Tuning a three-helix minibinder against a ubiquitin-like protease domain from Acacia crassicarpa

The starting design was a 71-residue minibinder, posed against a ubiquitin-like protease family profile domain-containing protein from Acacia crassicarpa. Every structure and every verdict on binding here was computed; none comes from an experiment.

Target sequence: MSQTTMEQRQEYISRRLCNVRRKVYLLPFFHSRHWQLVLMCMAEYKVIFLCSTHGEPVPTLVQTINDAMRTFQIDALKNRPSKAKEPKWLRLETRRQPQASNLCGQYIMKHMYDIVTKGNTKLYAKMFQCPAPFSDAELEHIRNLFCQYLYDLILSDQGQ
Starting binder: MEEEFEEFMREIKEKKDKLFQDYFKKLAEKYGVELIMSKEERKEFFEHFYKDLKEPLRKVLKRRLKRKKKQ

Structure prediction before any mutation:
Amino acid sequence: MSQTTMEQRQEYISRRLCNVRRKVYLLPFFHSRHWQLVLMCMAEYKVIFLCSTHGEPVPTLVQTINDAMRTFQIDALKNRPSKAKEPKWLRLETRRQPQASNLCGQYIMKHMYDIVTKGNTKLYAKMFQCPAPFSDAELEHIRNLFCQYLYDLILSDQGQ
Amino acid sequence: MEEEFEEFMREIKEKKDKLFQDYFKKLAEKYGVELIMSKEERKEFFEHFYKDLKEPLRKVLKRRLKRKKKQ
Repeated sequence: MSQTTMEQRQEYISRRLCNVRRKVYLLPFFHSRHWQLVLMCMAEYKVIFLCSTHGEPVPTLVQTINDAMRTFQIDALKNRPSKAKEPKWLRLETRRQPQASNLCGQYIMKHMYDIVTKGNTKLYAKMFQCPAPFSDAELEHIRNLFCQYLYDLILSDQGQ
Repeated sequence: MEEEFEEFMREIKEKKDKLFQDYFKKLAEKYGVELIMSKEERKEFFEHFYKDLKEPLRKVLKRRLKRKKKQ
């Protein structure tokens, strides 16, 4: 069951990589009651794993991502199977949430916001090499941004 | 206030797929970033993040109700 589900997920990721052809892909991942974020940097052919409790990515996730990116090289870039490479997974000292806090969702929301607003993929390793927790103000800011968006959307749907 | 807040939260929950996708779609287009999440993953993530948003959303609704009563 779970292996079949991961095969379906690998196929979905592969299709998105091949069809959409973006510079960067964000893949939120839920495992061990904890939200984590995979960042696939296609031009640099690297993967950054963002886990605010500093866990290691599970082997099935690593295999799924590697297989999808290898399939992209074969199917979209037309590389021969013998030359298709796996991406490099960067080992970074990333933001750590306070112990016994329930902040992982806010952490990956903040990371995704920083990724989409800052644009320069060559700087991502430097940006994410920072083990200090996000400040209360930074987390409040990301919550407020999303809440304001939700409120504005509901007002728009009410026709006013 | 409690009934109005519950209705507001129900509307947010019913629209969660669109809300999450549209938020990042708007932000990502300029920089060539794409979100990969299945429908089930989007539902689960929103439910998780929703818990963190409950009090901030209550503050937003309180401001809306005060504006309606403002004379």

The model had three helices and one short strand on the target. In helix 1, the binder's Phe8, Glu11 and Ile12 lay against the target's Ile154, and Lys15 formed a salt bridge with the target's Asp157. Helix 2 placed Tyr23 on the target's Phe146 and Tyr149, and Phe24 on its Met109 and Met112. A loop led into the binder's strand, where Glu34 and Ile36 paired backbone to backbone with the target's Val24 and Leu26, while the Glu34 side chain made salt bridges with the target's Arg16 and Arg22. Helix 3 ran from Glu41, paired with the target's Arg9, through Phe45 and Phe49 near the target's Met109, to Val60 and Arg64 on its Tyr151.

The first variant combined L27M in helix 2 with R64L near the end of helix 3. Leu27 had touched the target's Tyr113 and Val116, and Arg64 its Tyr151. In this binder, the pair was predicted to leave binding essentially unaltered, so the start remained the running best. Met27 kept Val116 but lost Tyr113, while Leu64 stayed on Tyr151. Both sites probably tolerated the swaps because nonpolar contact survived at each.

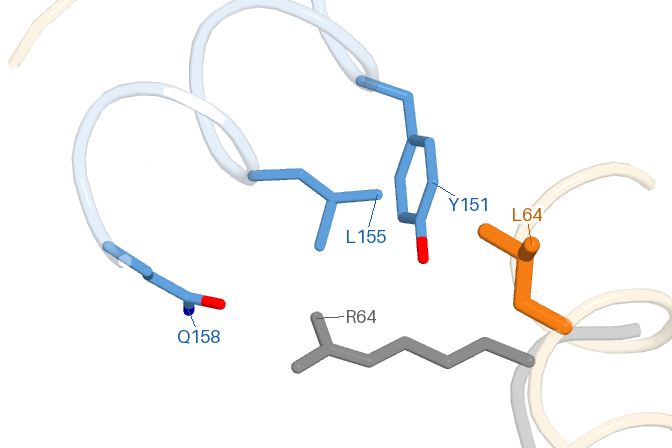
Close-up of R64L, with the old side chain in gray, the new one in orange and the target's Tyr151, Leu155 and Gln158 in blue. Dashes in these pictures mark polar contacts in a single prediction; the discussion ignores those that don't recur across predictions.

Next came Y31N in the loop before the strand and V33L at the strand's start. Tyr31 had rested on the target's Val116 and Thr117, and Val33 on its Val24, Leu26, Ile115 and Val116. The Y31N, V33L variant was predicted to bind the target about as well as the running best, and was not carried forward. The Asn31 side chain hydrogen-bonded to the backbone of Val116, but Leu33 lost Leu26 and the neighboring Gly32 lost its backbone pairing with the target's Lys23. These gains and losses may have offset each other.

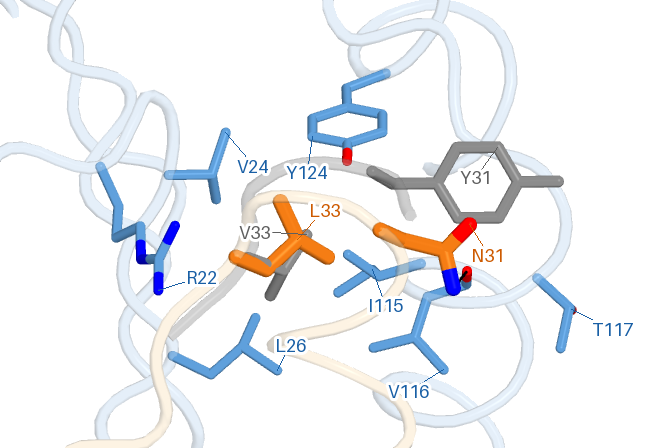
Close-up of V33L and Y31N with the target's Arg22, Val24, Leu26, Ile115, Val116, Thr117 and Tyr124.

The next variant, again built on the start, carried Y31F and L57A. Tyr31 touched Val116 and Thr117 as before, and Leu57, in helix 3, sat on the target's Cys147. Predicted affinity was unaltered, and the running best stood. Phe31 kept both of Tyr31's partners, which suggests the tyrosine hydroxyl mattered little. Ala57 only grazed Cys147, as expected of a smaller side chain, while the binder's Lys59 gained a salt bridge with the target's Glu140.

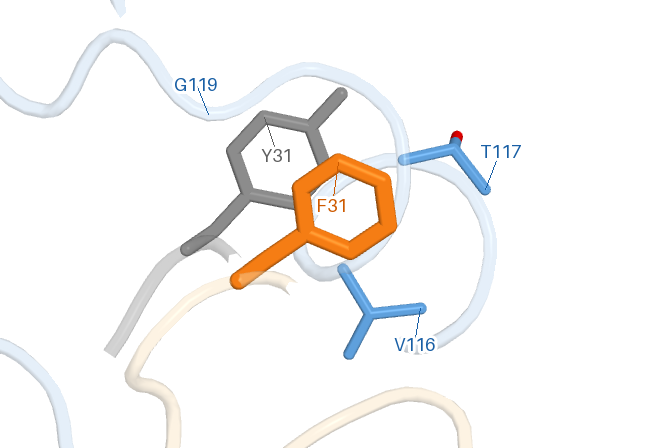
Close-up of Y31F with the target's Val116, Thr117 and Gly119.

A28G and Y31N followed, both in the loop region. Ala28 had merely brushed the target's Val116; Tyr31 packed on Val116 and Thr117. Modelled affinity was higher than for the running best, so both substitutions were carried forward. Asn31 again hydrogen-bonded through its side chain to the backbone of Val116, and now also lay against Gly119. Elsewhere, Leu19 gained a backbone hydrogen bond to the target's Tyr149, and Phe20 reached its Met109. The polar contact at Asn31 may have helped, but the two changes were not separated.

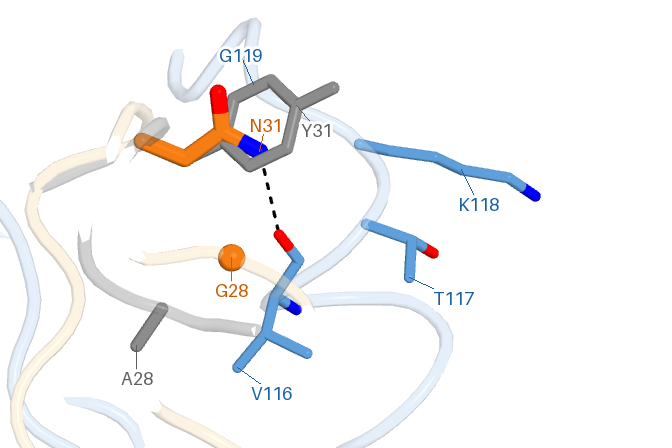
Close-up of Y31N and A28G with the target's Val116, Thr117, Lys118 and Gly119.

On that new background, N31W was paired with H48Y. Asn31 held the Val116 backbone and Gly119, and His48, in helix 3, sat on the target's Trp35. In this binder, the pair was predicted to reduce binding, and it was dropped. Trp31 covered Lys118 and Gly119 but could not replace the hydrogen bond to Val116. Tyr48 gained Cys104 and a hydrogen bond to Asn102, so the loss at position 31 is the likelier culprit.

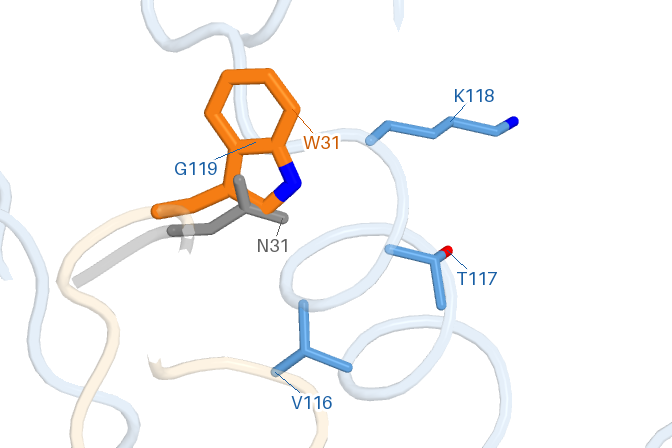
Close-up of N31W with the target's Val116, Thr117, Lys118 and Gly119.

K15I and E34F then replaced two charged residues. Lys15, in helix 1, packed on the target's Leu153, Ile154 and Asp157 and formed a salt bridge with Asp157; Glu34, in the strand, formed one with Arg16 and also touched Val20, Arg22 and Tyr25. The K15I, E34F variant was predicted to bind the target worse, and the running best stayed. Ile15 kept Leu153 and Ile154, and Phe34 kept its surroundings and the strand's backbone pairing, but both salt bridges were gone. Losing those opposite-charge pairs probably cost more than the added nonpolar surface returned.

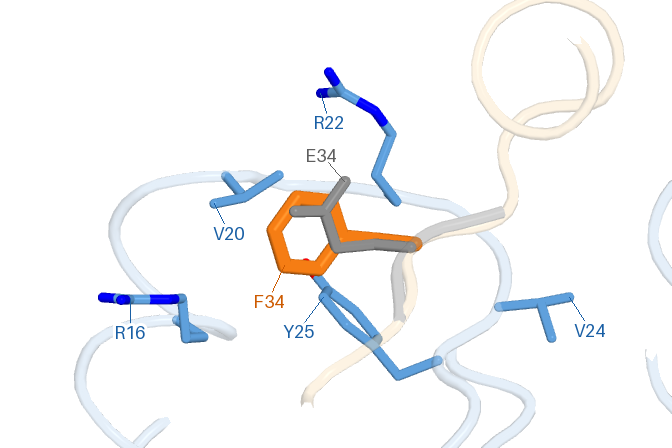
Close-up of E34F with the target's Arg16, Val20, Arg22, Val24 and Tyr25.

In helix 2, Y23V was tried with K26M. Tyr23 packed on the target's Met109, Phe146 and Tyr149, whereas Lys26 had no steady contact. Predicted affinity was compromised, and neither substitution was kept. Val23 lost Met109, though it touched Leu150 and Leu153, and Met26 found Tyr149. Leu19's backbone hydrogen bond to Tyr149 disappeared. Valine's smaller, non-aromatic side chain may have filled the site less well.

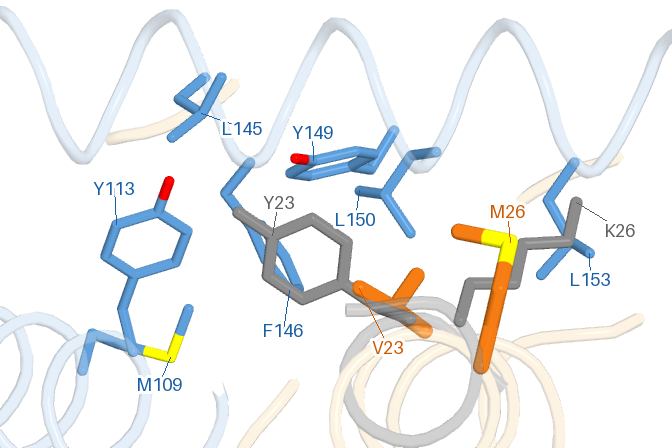
Close-up of Y23V and K26M with the target's Met109, Tyr113, Leu145, Phe146, Tyr149, Leu150 and Leu153.

The next variant joined I12N in helix 1 to F24I in helix 2. Ile12 lay on the target's Leu150 and Ile154, and Phe24 on its Met109, Met112 and Val116. Modelled affinity was far lower than for the running best, which was retained. Asn12 kept Ile154 and gained a hydrogen bond to Gln158 but lost Leu150; Ile24 only grazed the target. A polar group on a greasy patch and a smaller one in place of phenylalanine could both have contributed.

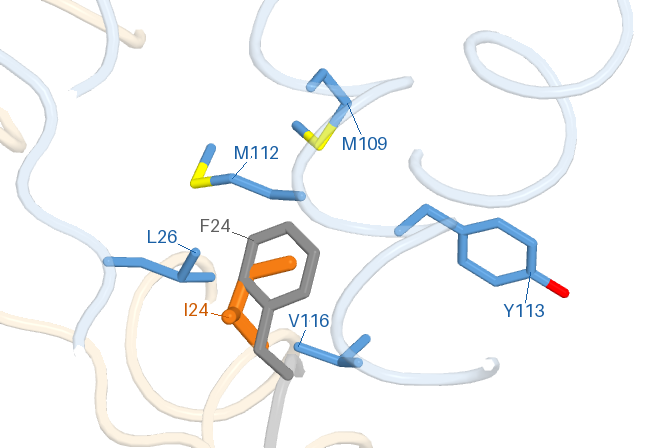
Close-up of F24I with the target's Leu26, Met109, Met112, Tyr113 and Val116.

F24I returned with V33I. Phe24 had the same three partners, and Val33 packed on the target's Val24, Leu26, Ile115 and Val116. In this binder, the combination was predicted to reduce binding, so it went no further. Ile33 preserved all four of valine's contacts, while Ile24 again made only glancing ones. That points toward the lost aromatic bulk at position 24.

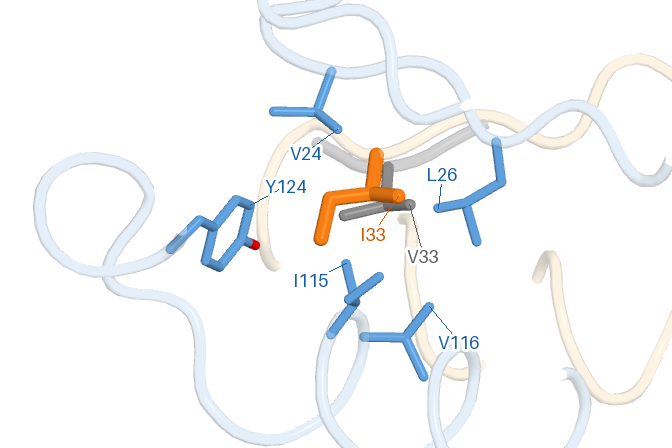
Close-up of V33I with the target's Val24, Leu26, Ile115, Val116 and Tyr124.

I12M and F24G revisited the same two helices, with Ile12 on Leu150 and Ile154 and Phe24 on Met109, Met112 and Val116. The I12M, F24G variant was predicted to bind the target far worse and was set aside. Met12 kept both of isoleucine's partners, but Gly24, having no side chain, made no steady contact. The empty space at position 24 is the more likely cause.

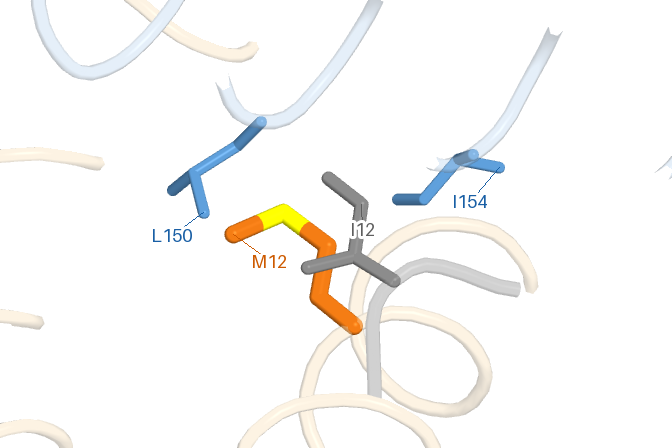
Close-up of I12M with the target's Leu150 and Ile154.

I36L in the strand was tested with F49N in helix 3. Ile36 packed on the target's Tyr12, Arg16, Tyr25 and Leu27 and paired with Leu26 through the backbone; Phe49 touched Gln106, Met109 and Phe146. Predicted affinity was severely compromised, and the running best was unchanged. Leu36 kept every partner and added Ile13. Asn49 lost Met109 and Phe146, gaining Gly105 and a side-chain hydrogen bond to the backbone of Gln106. A small polar group probably suited that nonpolar surface poorly.

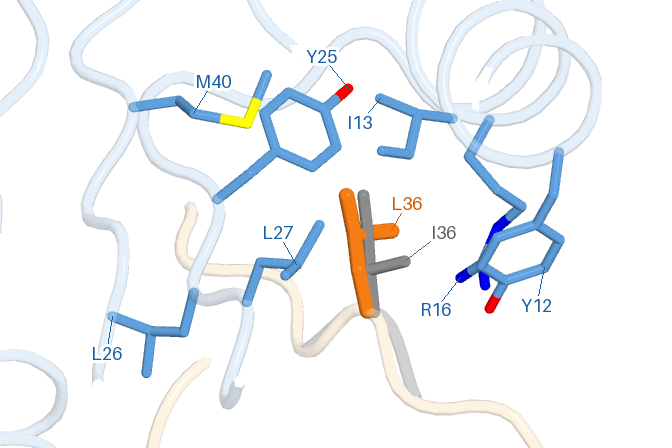
Close-up of I36L with the target's Tyr12, Ile13, Arg16, Tyr25, Leu26, Leu27 and Met40.

F24I was then combined with E34D. Phe24 packed on Met109, Met112 and Val116, and Glu34 held its salt bridge with Arg16 while touching Val20, Arg22 and Tyr25. Modelled affinity was lower than for the running best, and neither change was adopted. Asp34 reproduced glutamate's contacts, keeping the negative charge beside Arg16. Ile24 merely grazed Leu26 and Val116, so the shortfall more likely arose there.

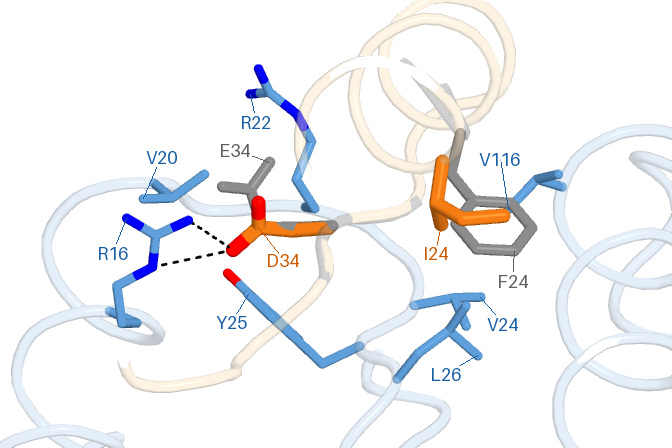
Close-up of E34D and F24I with the target's Arg16, Val20, Arg22, Val24, Tyr25, Leu26 and Val116.

K26H in helix 2 and N31G in the loop came next. Lys26 had no steady partner, and Asn31 held the Val116 backbone and Gly119. In this binder, the pair was predicted to reduce binding, and the running best stayed. His26 gained Tyr149, but Gly31 touched nothing steadily. Without a side chain it could not make asparagine's hydrogen bond, a plausible reason for the drop.

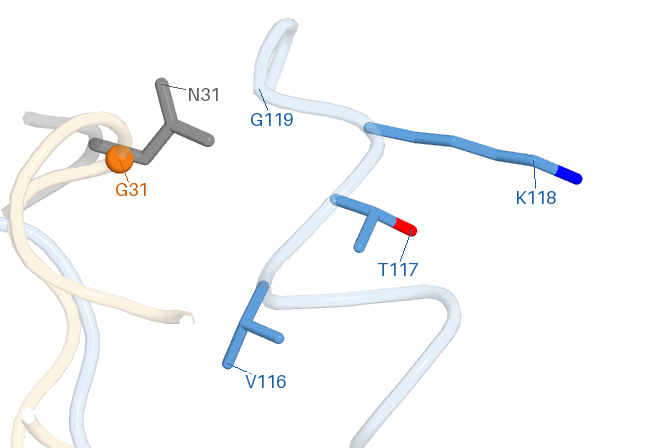
Close-up of N31G with the target's Val116, Thr117, Lys118 and Gly119.

G32E and F45V followed. Gly32, in the loop, paired backbone to backbone with the target's Lys23 and Val24; Phe45, in helix 3, packed on Trp35, Gly105, Ile108 and Met109. The G32E, F45V variant was predicted to bind the target worse and was discarded. Glu32 lost the backbone pairing and only brushed Arg22, Lys23 and Val24, while Val45 kept Trp35 alone. Valine's smaller size probably explains the lost packing, but the two costs cannot be divided.

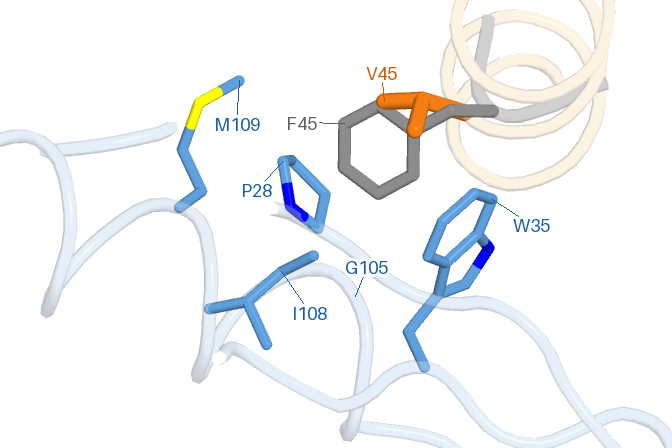
Close-up of F45V with the target's Pro28, Trp35, Gly105, Ile108 and Met109.

Toward the end of helix 3, V60L was paired with R64K. Val60 sat on the target's Tyr151, and Arg64 both packed on and hydrogen-bonded to that tyrosine. Predicted affinity improved, and both substitutions joined the running best. Leu60 kept Tyr151 and reached Cys147; Lys64 still packed on Tyr151 but lost the hydrogen bond. Leucine's larger nonpolar side chain may account for the gain, though the pair was never split.

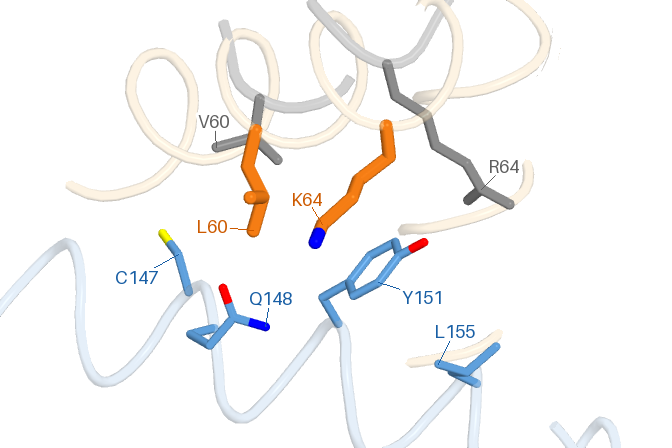
Close-up of V60L and R64K with the target's Cys147, Gln148, Tyr151 and Leu155.

G28I and L61V were then added to the updated design. Gly28 barely met Val116, and Leu61, in helix 3, packed on Tyr151. Modelled affinity was lower than for the running best, so both were rejected. Val61 stayed on Tyr151, and Ile28 gained Leu26. Yet Ile12 lost Leu150, Phe20 lost Met109 and Leu19 lost its backbone hydrogen bond to Tyr149. Isoleucine's bulk at position 28 may have disturbed the fit.

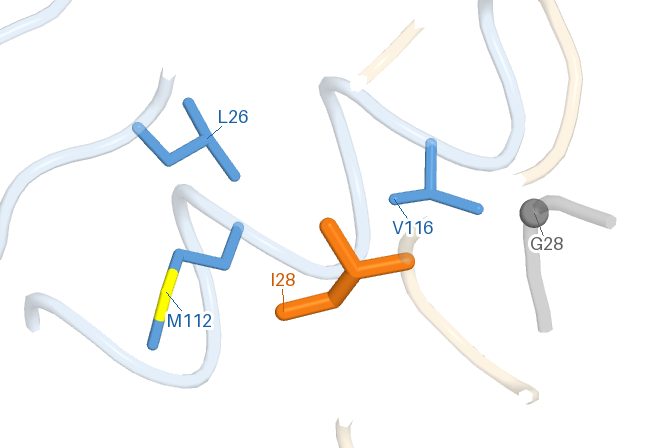
Close-up of G28I, the old binder laid onto the new pose, with the target's Leu26, Met112 and Val116.

D22N in helix 2 was combined with H48F in helix 3. Asp22 only grazed the target's Tyr149, and His48 packed on Trp35. In this binder, the pair was predicted not to alter binding appreciably, and the running best was kept. Asn22 still grazed Tyr149, while Phe48 held Trp35 and added Cys104 and Gly105. An aromatic ring evidently remained acceptable in the model beside Trp35, but the extra contacts brought no clear gain.

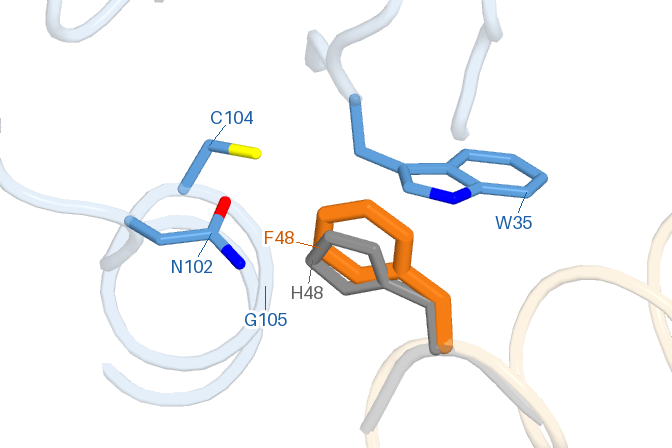
Close-up of H48F with the target's Trp35, Asn102, Cys104 and Gly105.

F8K and N31K introduced two lysines. Phe8, in helix 1, packed on Tyr151 and Ile154; Asn31 held the Val116 backbone and Gly119. The F8K, N31K variant was predicted to bind the target worse and was not carried forward. Lys8 kept Ile154 but lost Tyr151, and Lys31 kept Gly119 but lost the hydrogen bond. Swapping an aromatic ring for a charged chain on a nonpolar patch probably hurt, alongside the loss in the loop.

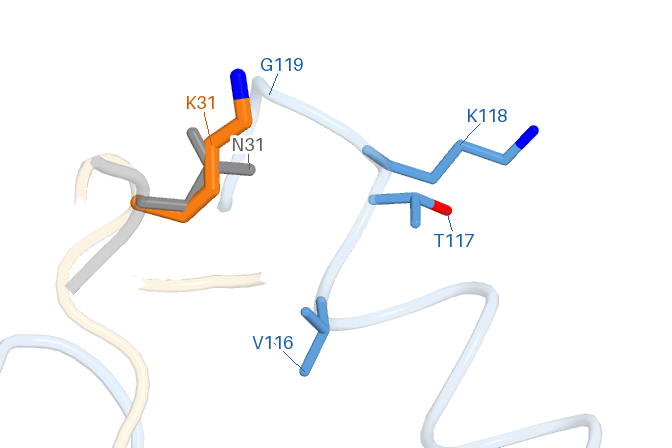
Close-up of N31K with the target's Val116, Thr117, Lys118 and Gly119.

L35V in the strand was tried with E44Y in helix 3. Leu35 packed on the target's Leu26 and Pro28, and Glu44 barely met Trp35. Predicted affinity was severely compromised, and the running best held. Val35 nevertheless kept both partners, and Tyr44 packed on Phe30 and Trp35. The contacts do not explain so large a drop.

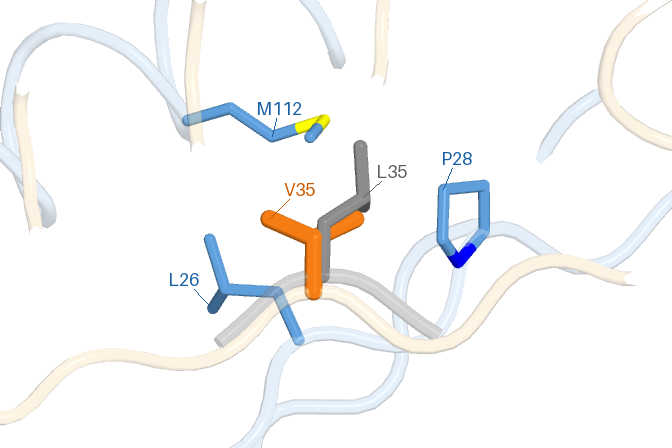
Close-up of L35V with the target's Leu26, Pro28 and Met112.

The overall best was therefore the variant that added V60L and R64K to A28G and Y31N. It was predicted to bind far better than the start.

Final binder: MEEEFEEFMREIKEKKDKLFQDYFKKLGEKNGVELIMSKEERKEFFEHFYKDLKEPLRKLLKRKLKRKKKQ

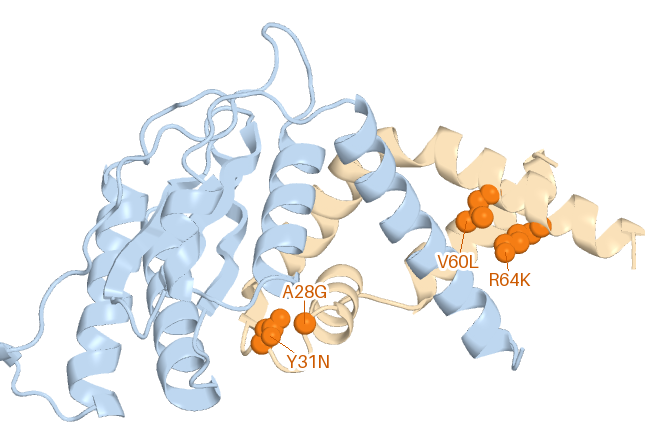
The whole final complex, with the target in pale blue, the binder in pale orange and the side chains that differ from the start as orange spheres.

What the predictions favor is a binder that fills the target's nonpolar surface and answers its charges. Position 24 is the most consistent lesson: phenylalanine packs on Met109, Met112 and Val116, and every variant with isoleucine or glycine there fared worse, though always alongside another change. Large aromatic side chains also look preferable at 23, 45 and 49, and at 8 beside Tyr151 and Ile154, each on the evidence of a single paired test. Position 12 wants a nonpolar side chain.

In the loop, asparagine at 31 suits the exposed backbone of Val116; tryptophan, glycine and lysine all lost that hydrogen bond in variants that fared worse. Position 28 is best kept small, and glycine at 32 preserves the backbone pairing. In the strand, an acid at 34 answers Arg16, and a nonpolar residue at 36 fits among Tyr12, Tyr25 and Leu27. Lysine at 15 complements Asp157. Near Tyr151, leucine at 60 with lysine at 64 did well as a pair.

The things to avoid are shrinking the aromatic residues, putting polar or charged groups on the nonpolar patches, and giving up salt bridges for greasy bulk. Leucine at 35 and glutamate at 44 are best left alone together, for reasons the model does not reveal. Because the substitutions came in pairs, these preferences remain provisional until each is tested singly.